# A minibinder at the helix and strand of an AsnC family regulator

The surface covered by the binder lay near the C-terminus of an AsnC family transcriptional regulator from Actinomycetes. It comprised one face of a helix, a short loop and the β-strand that followed.

Target sequence: MPNNVHELDDVDRTLVRLLRSDGRMPNNELAGRAGIAPSTCLTRLRRLRDAGVIRGIHADIDPAALGRPIQAMIAVQVTSTARGAVDEFVQDVRRLPGVLNVYFVSGRDDFLVHVAVSDTNELRALVAEDLGSAKVARTETKLIFEHFAR

Starting 65-residue minibinder: SLEISARVGNRSLTMIIDGNWVFIITSVDGKVVMRGENIPDPEKRREVVRAFRRAIREFRRRRRR

Predicted complex (target, then binder):
């Protein structure tokens, strides 16, 4: 029996594609382009959201326009005692200003933290003061010169 | 805070101490990497400083090839 989370039909795929290019597309237009009634479109979108296929709809905002032109990826190793509190660390870091994404990864590092800051001094302060609780042992930060997004 | 730095051509090597944190910043052709380590023990921080001063001398001697 296929898992419903893994089974998207052609209508579902069309709706996802349209919303991916224009998250503000009106329901009547979505329905029209998908070849379905507006009420069916609403039901489909609700199911896609409930199943976690659509996780959210958000503005794509340039951090430089908000005074944060410097982007970096921070690889983080937590202390051995902090590894039992991964969820708490993630919640704390996600709330920090300038943090764009947090990834729990395999390998030597525990997390990759994607950030945007105003300058390199703020980057060092973010590591030492904001990430630098007793939970963090080491970091390795690489500047992102360019990000090629879809 | 303490800062020790050296540059040879397009390469640079910098240490910055900020509280318990020791940062080592390397650059080769403008590609910068900053490595931080949280070292609460001041004796261990001093050992890292001594090791870095040795690395600076080696860094400056590398003009060969």
């Amino acid at each position: 029996m296929p898992n419903n989370v893994h089974e998207l039909d052609d209508v579902d795929r069309t709706l996802v594609r349209l919303l991916r290019s224009d998250g503000r597309m009106p329901n009547n237009e979505l329905a029209g382009r998908a070849g379905i009634a507006p009420s069916t479109c609403l039901t489909r979108l609700r199911r896609l959201r409930d199943a976690g296929v659509i996780r959210g709809i958000h503005a794509d905002i340039d951090p430089a326009a908000l005074g944060r032109p410097i982007q970096a990826m921070i690889a983080v190793q937590v202390t051995s005692t902090a590894r039992g509190a991964v969820d708490e660390f993630v919640q704390d870091v996600r709330r920090l200003p300038g943090v764009l994404n947090v990834y729990f990864v395999s390998g030597r590092d525990d997390f990759l933290v994607h950030v945007a800051v105003s300058d390199t001094n703020e980057l060092r302060a973010l590591v030492a003061e904001d990430l630098g609780s007793a939970k963090v042992a080491r970091t390795e930060t690489k500047l992102i010169f360019e990000h090629f997004a879809r | 805070s303490l800062e020790i730095s050296a540059r040879v051509g397009n390469r640079s090597l910098t240490m910055i101490i900020d509280g318990n944190w020791v940062f080592i910043i390397t650059s080769v052709d403008g590609k910068v990497v900053m490595r931080g380590e949280n070292i609460p023990d001041p004796e261990k921080r001093r050992e890292v400083v001594r090791a870095f001063r040795r690395a600076i001398r080696e860094f400056r001697r590398r003009r060969r090839r």

All structures were computed, and each change in binding reflects how a structure prediction model rated the mutant's interface, not a measurement.

In the starting model, the binder's fourth strand ran alongside the target strand, with Met34, Gly36 and Asn38 forming backbone hydrogen bonds to target Thr141, Thr139 and Ala137. Binder Ile16, Asp18, Trp21 and Phe23 faced the target helix. Throughout, residues numbered above 100 belong to the target and the rest to the binder. Each mutant was made from, and compared with, the best design so far.

## The paired strands and the helix face

R35W/E37K greatly reduced predicted binding. Binder Arg35 had formed a salt bridge with target Glu140, and Glu37 another with Arg138. The mutant had no reliable placement, plausibly because tryptophan could not supply the charge and lysine would repel Arg138.

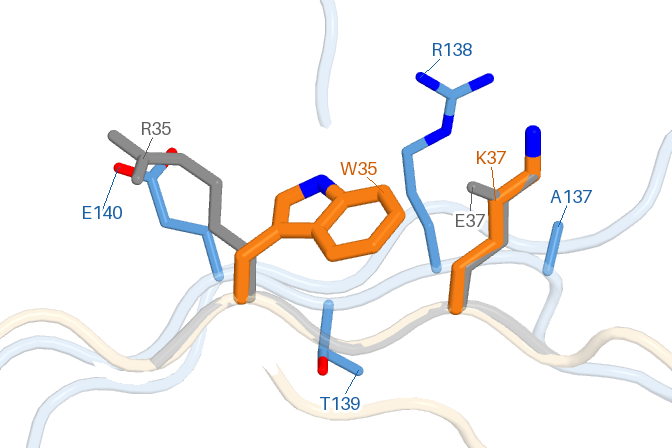
R35W/E37K near target Arg138 and Glu140, with old side chains in gray, new ones in orange and target residues in blue. Only one of the repeated predictions is pictured each time, with dashes for its possible hydrogen bonds; some don't hold up in repeat predictions, and the text doesn't count them.

With D18G/F23M/R35E/E37S, predicted binding again fell steeply. Asp18 had paired with target Arg124, while Phe23 had lain against Arg124, Val127 and Ala128. The mutations removed that ring and the charges behind the starting salt bridges, and set an acid opposite Glu140. No dependable complex emerged, and the contributions could not be separated.

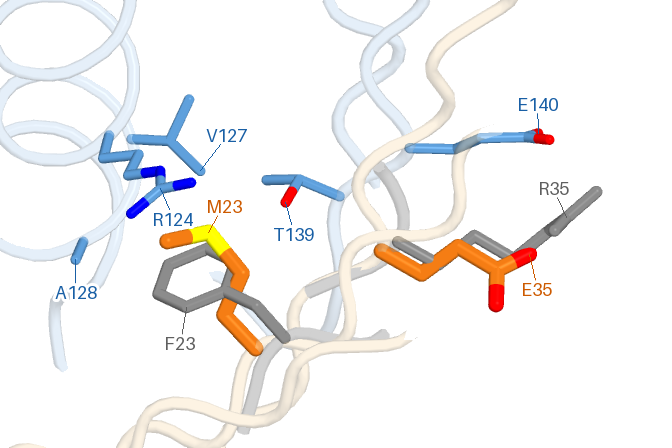
F23M and R35E near target Arg124, Val127, Ala128 and Glu140.

M34D/E37V also caused a large reduction in predicted binding. Met34 had nestled against target Leu123, Arg124 and Thr141, where a short, charged aspartate would probably be costly to bury. Valine could not replace the Glu37 salt bridge, and the binder's position became uncertain.

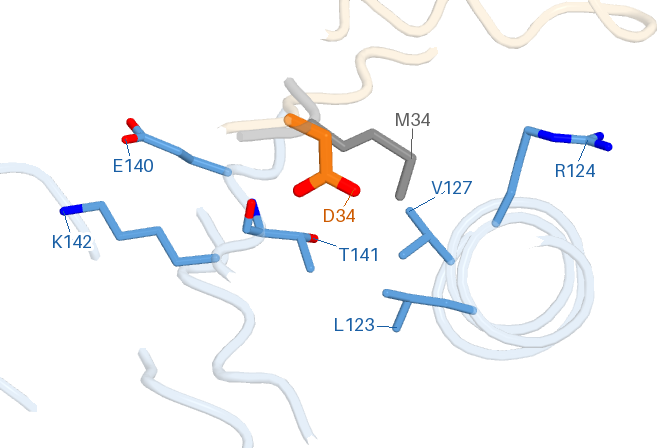
M34D laid onto the earlier design's pose, near target Leu123, Arg124 and Thr141.

Predicted binding was much reduced for D18E/F23W/V33L/E37D, although each mutation was conservative. Val33, which had touched target Glu140, grew larger, as did Phe23, and both acids changed length. The lack of a convincing complex suggested that size and reach mattered as well as chemical class.

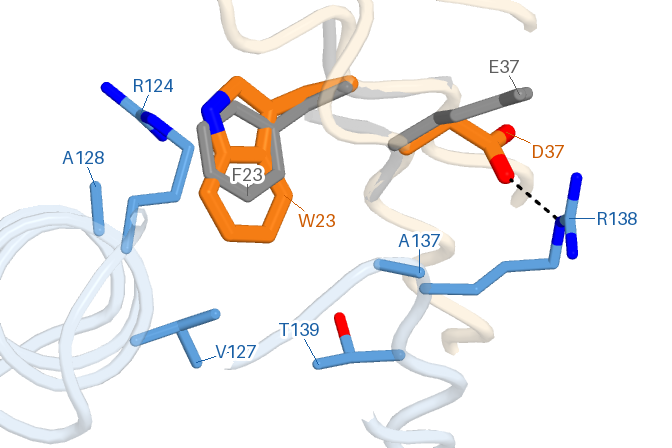
F23W and E37D near target Arg124, Val127, Ala128 and Arg138.

I16V left predicted binding essentially unchanged. Valine rested against target Arg124 as isoleucine had, so the extra carbon appeared dispensable here. The starting design was retained.

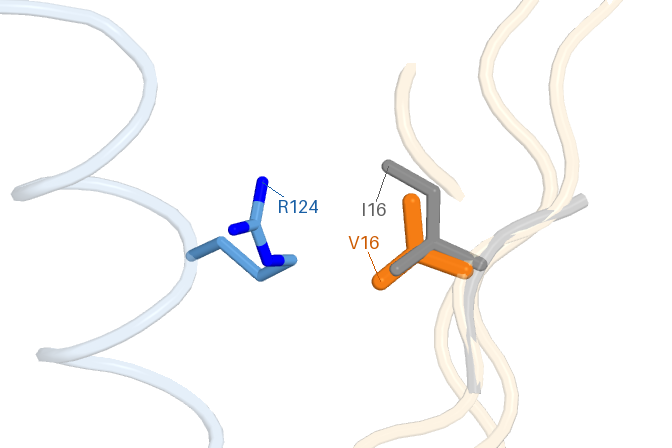
I16V beside target Arg124.

## Along the target strand

K31L/E37A reduced predicted binding. Leu31 made fuller contact with target Phe145 than lysine had, but Ala37 gave up the salt bridge and only grazed Ala137 and Arg138. The lost charge pair probably outweighed any hydrophobic gain, though neither mutation was tested alone.

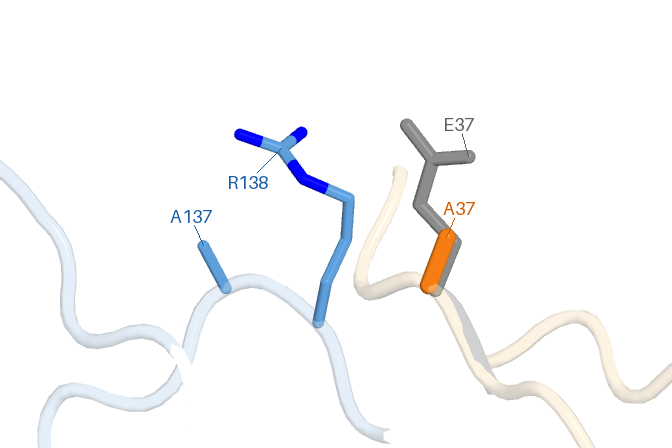
E37A near target Ala137 and Arg138.

R35L/E37K produced a sharp fall in predicted binding, and the model could not place the binder with confidence. Leucine, like tryptophan before it, offered no charge to target Glu140. Both mutants also put Lys37 opposite Arg138, so the role of position 35 by itself remained open.

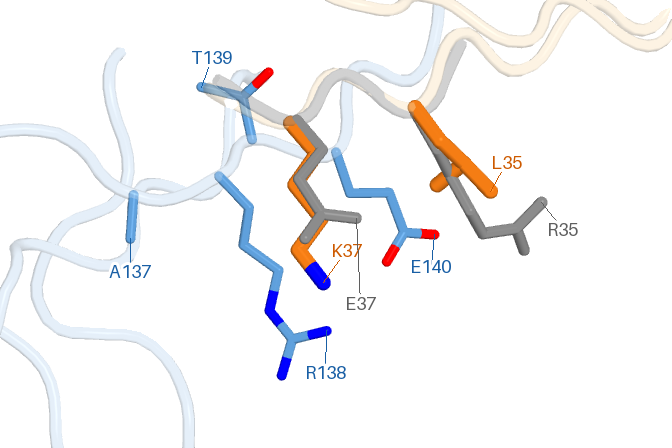
R35L/E37K near target Arg138 and Glu140.

Predicted binding declined with G36S. Serine kept the backbone hydrogen bonding to target Thr139 and added a further hydrogen bond to that residue. However, binder Trp21 lost contact with Thr139, and Asn38 no longer bonded to the Val136 backbone. Even a small side chain seemed to disturb the neighboring fit.

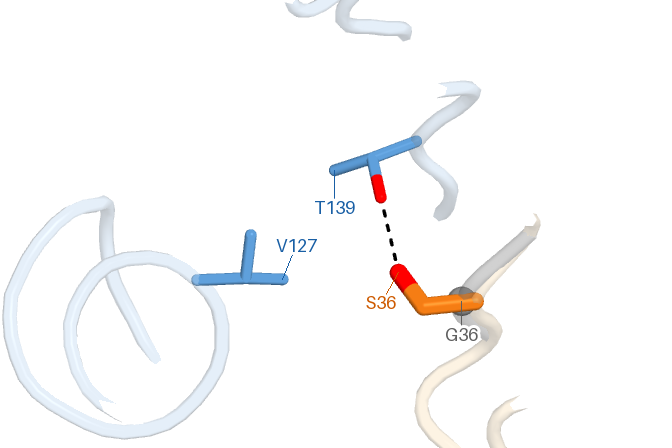
G36S near target Val127 and Thr139.

F23P/V32S reduced predicted binding severely, leaving no credible bound arrangement. The Phe23 ring was removed from the target helix, and Val32, which had met Leu143, became polar. Proline, lacking a backbone NH, may also have disrupted the binder's own sheet at position 23.

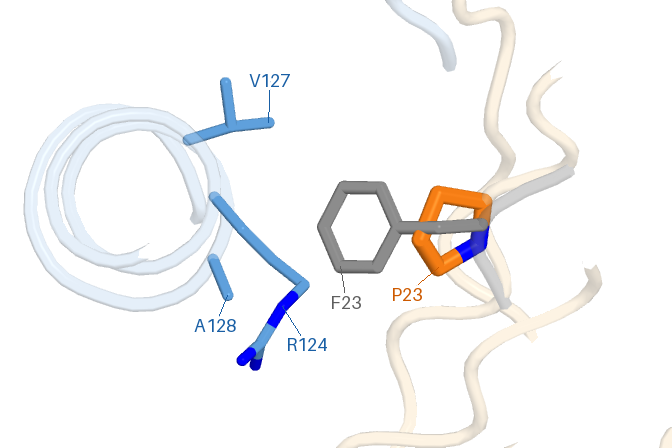
F23P laid onto the earlier design's pose, near target Arg124, Val127 and Ala128.

V32A improved predicted binding and became the best design so far. Valine had pressed against target Leu143, whereas alanine only brushed Leu143 and Thr141, and binder Met34 lost its contact with Leu123. These sparser contacts did not explain the gain, although a smaller residue may have let the strands settle more comfortably.

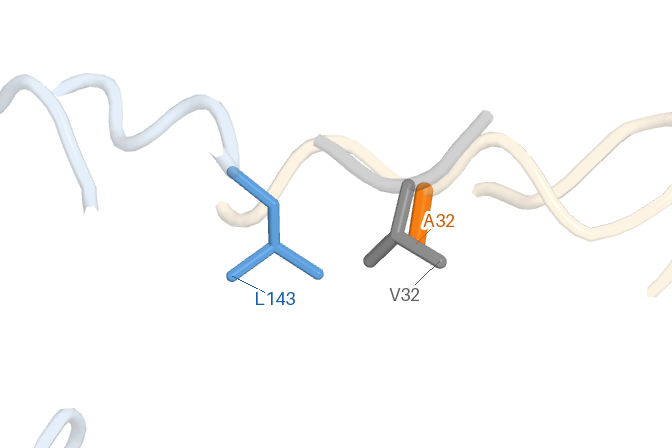
V32A beside target Leu143.

## The binder's loops and the center of the interface

For D29N, made on the Ala32 design, predicted binding stayed about the same. Neither residue at this loop position touched the target consistently, and the mutation was not kept.

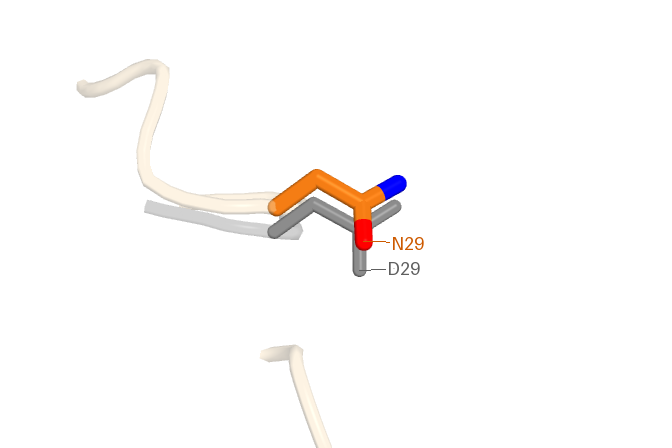
D29N, with no target residue close enough to be drawn.

I16V/M34I led to a large drop in predicted binding. Ile34 retained the backbone bonding to target Thr141 but lost methionine's packing against Arg124 and Thr141. Val16 now scarcely reached Arg124, and binder Asp18 lost its salt bridge to that residue while gaining contact with Ala128. Because I16V had been neutral in the starting design, the likelier cause was M34I, whose branched side chain lacked the reach and flexibility of methionine.

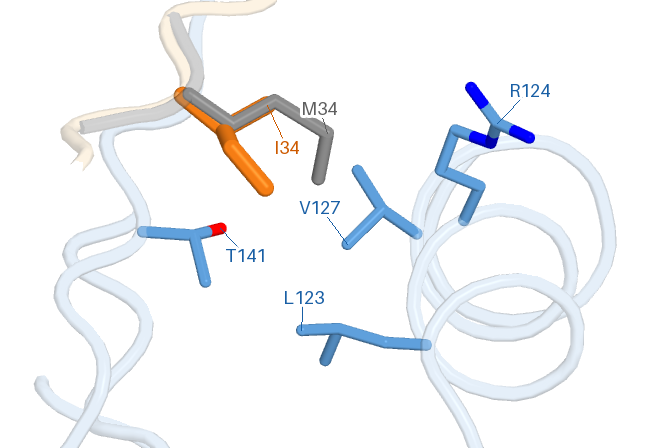
M34I near target Leu123, Arg124, Val127 and Thr141.

Predicted binding was far lower with F23K/A32N, and no trustworthy complex was obtained. Lysine would have brought a positive charge next to target Arg124 and onto the nonpolar patch of Val127 and Ala128. Asparagine put a larger polar group near Leu143, so either mutation could have contributed.

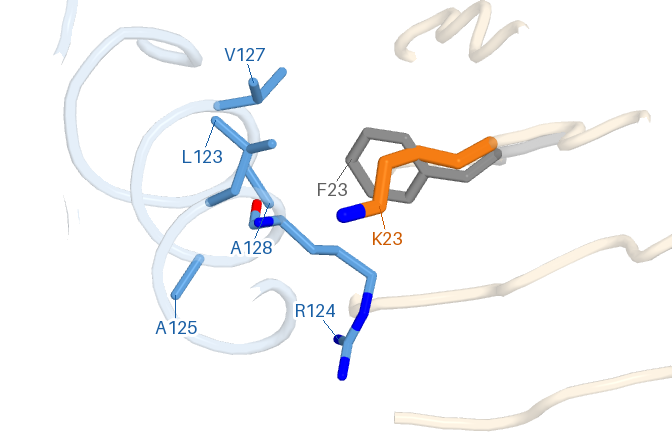
F23K laid onto the earlier design's pose, near target Arg124, Val127 and Ala128.

S1G made no appreciable difference to predicted binding. The binder's N-terminal residue had no lasting target contact in either form, and serine was kept.

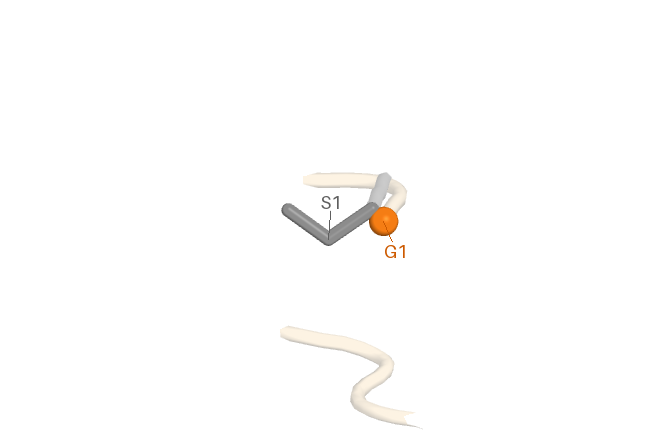
S1G, with no target residue close enough to be drawn.

G36A reduced predicted binding. Backbone pairing with target Thr139 survived, but the Trp21 contact with Thr139 and the Asn38 bond to Val136 disappeared, just as with serine. The Asp18 salt bridge to Arg124 was also lost. Since a methyl group sufficed, crowding was a better explanation than polarity for both results.

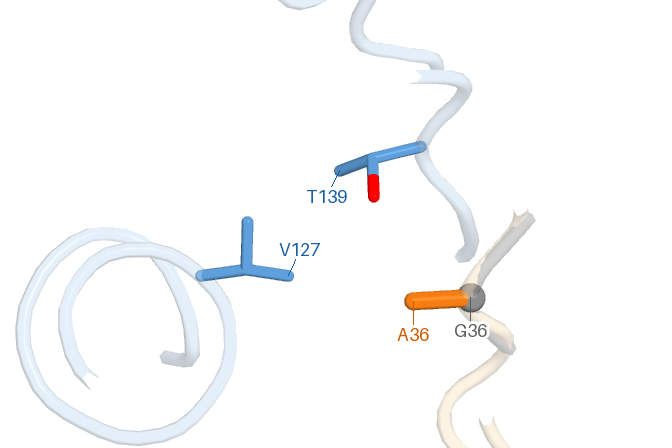
G36A near target Val127 and Thr139.

## The ends of the binder's edge strand and its middle

With M15L/A32P, predicted binding improved, and this mutant became the best design so far. Pro32 restored firm contact with target Leu143, and binder Val33 gained contact with Lys142. The compact proline ring may have supplied nonpolar surface while steadying the backbone. Position 15 made no persistent target contact before or after, but an indirect benefit from leucine could not be excluded.

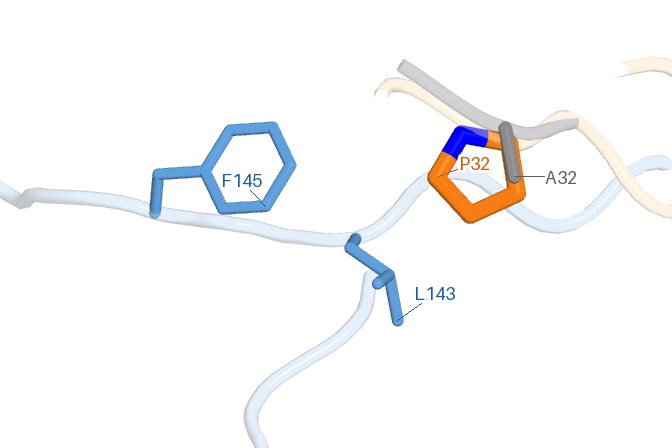
A32P near target Leu143 and Phe145.

D18Q/I25M/M34K/E37D reduced predicted binding drastically, and the binder had no well-defined position. Asp18, then lying near target Glu129, lost its charge, while Ile25 had made no regular target contact. More probable causes were Lys34, which placed a positive charge where methionine had met Arg124, and Asp37, which shortened the acid reaching for Arg138.

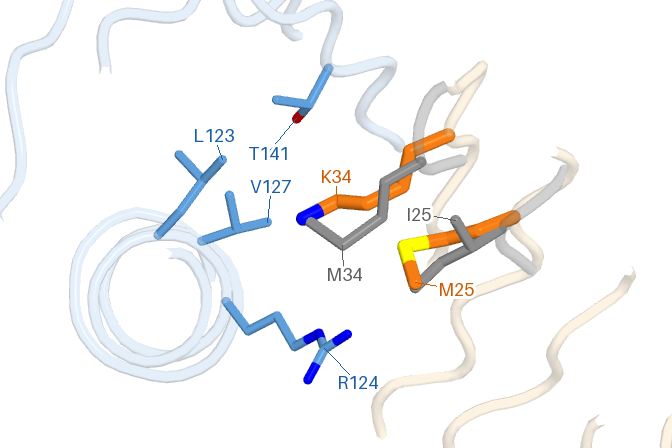
M34K and I25M laid onto the earlier design's pose, with target Leu123, Arg124, Val127 and Thr141.

K31R/N38R/K44E/V48A improved predicted binding, and these mutations were all carried forward. Arg31 lay against target Phe145 as lysine had in the preceding design. Arg38 kept the backbone bonding to Ala137 but exchanged asparagine's packing there, and its bond to Val136, for contact with Ala134 in the target loop. Binder Trp21 also regained contact with Val127. Positions 44 and 48, in the binder's helix, had no sustained target contact, and no single mutation could be credited.

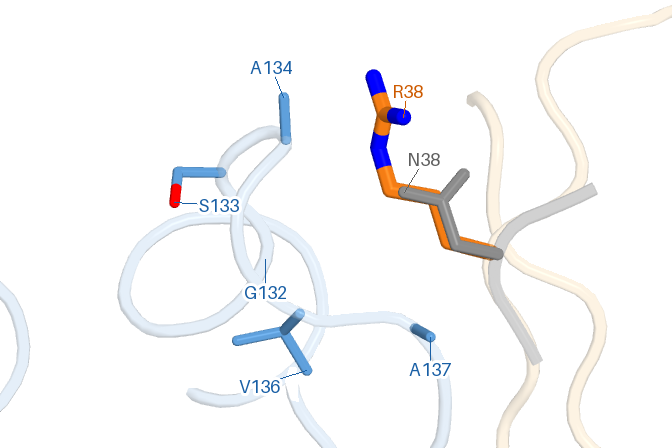
N38R near target Ala134, Val136 and Ala137.

Predicted binding dropped markedly with I16V/R31Y/P32V/R63P. Val16, Tyr31 and Val32 still met target Arg124, Phe145 and Leu143, respectively, and position 63 remained without a stable contact. Only the contact between binder Val33 and target Lys142 was lost, which hardly explained so large a fall. The result was nevertheless consistent with the earlier gain on replacing Val32.

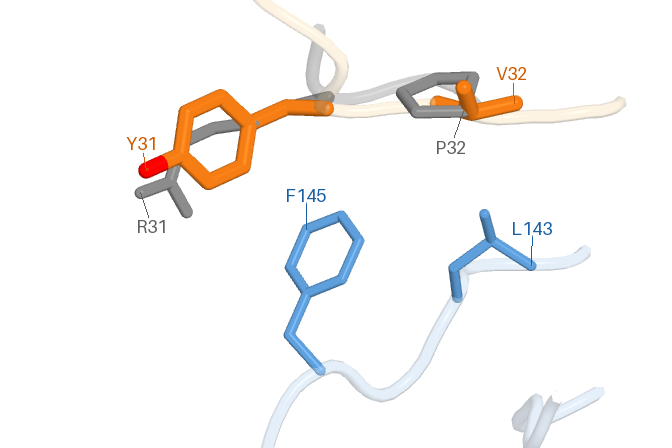
R31Y and P32V near target Leu143 and Phe145.

## The complex as a whole

The best design overall carried M15L/K31R/V32P/N38R/K44E/V48A. Its interface was modelled with confidence, and its predicted binding was greatly improved over the start.

Final sequence: SLEISARVGNRSLTLIIDGNWVFIITSVDGRPVMRGERIPDPEERREAVRAFRRAIREFRRRRRR

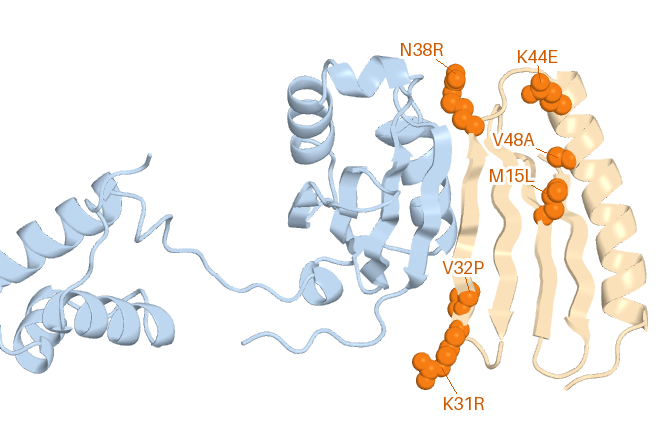
The final complex, with the target in pale blue, the binder in pale orange and side chains that differ from the start as orange spheres.

The predictions favored a binder strand paired with target Ala137, Thr139 and Thr141 through positions 38, 36 and 34. They favored glycine at 36, a long, flexible, nonpolar methionine at 34, and Arg35 and Glu37 opposite target Glu140 and Arg138. Against the target helix, the preferred designs kept aromatic Trp21 and Phe23 over Val127 and Ala128, with Ile16 and acidic Asp18 beside Arg124. Trp21 was never varied, and positions 18, 23, 34, 35 and 37 were changed only in combination, so their individual roles remained inferences.

The ends of the binder strand offered the most room for change. The predictions favored a compact nonpolar residue, alanine or proline, at 32 near target Leu143, and accommodated arginine at 31 and 38 against Phe145 and Ala134. They argued against adding a side chain at 36, introducing charge or β-branching at 34, replacing the ring at 23, and removing, shortening or reversing the charged side chains that faced the target strand.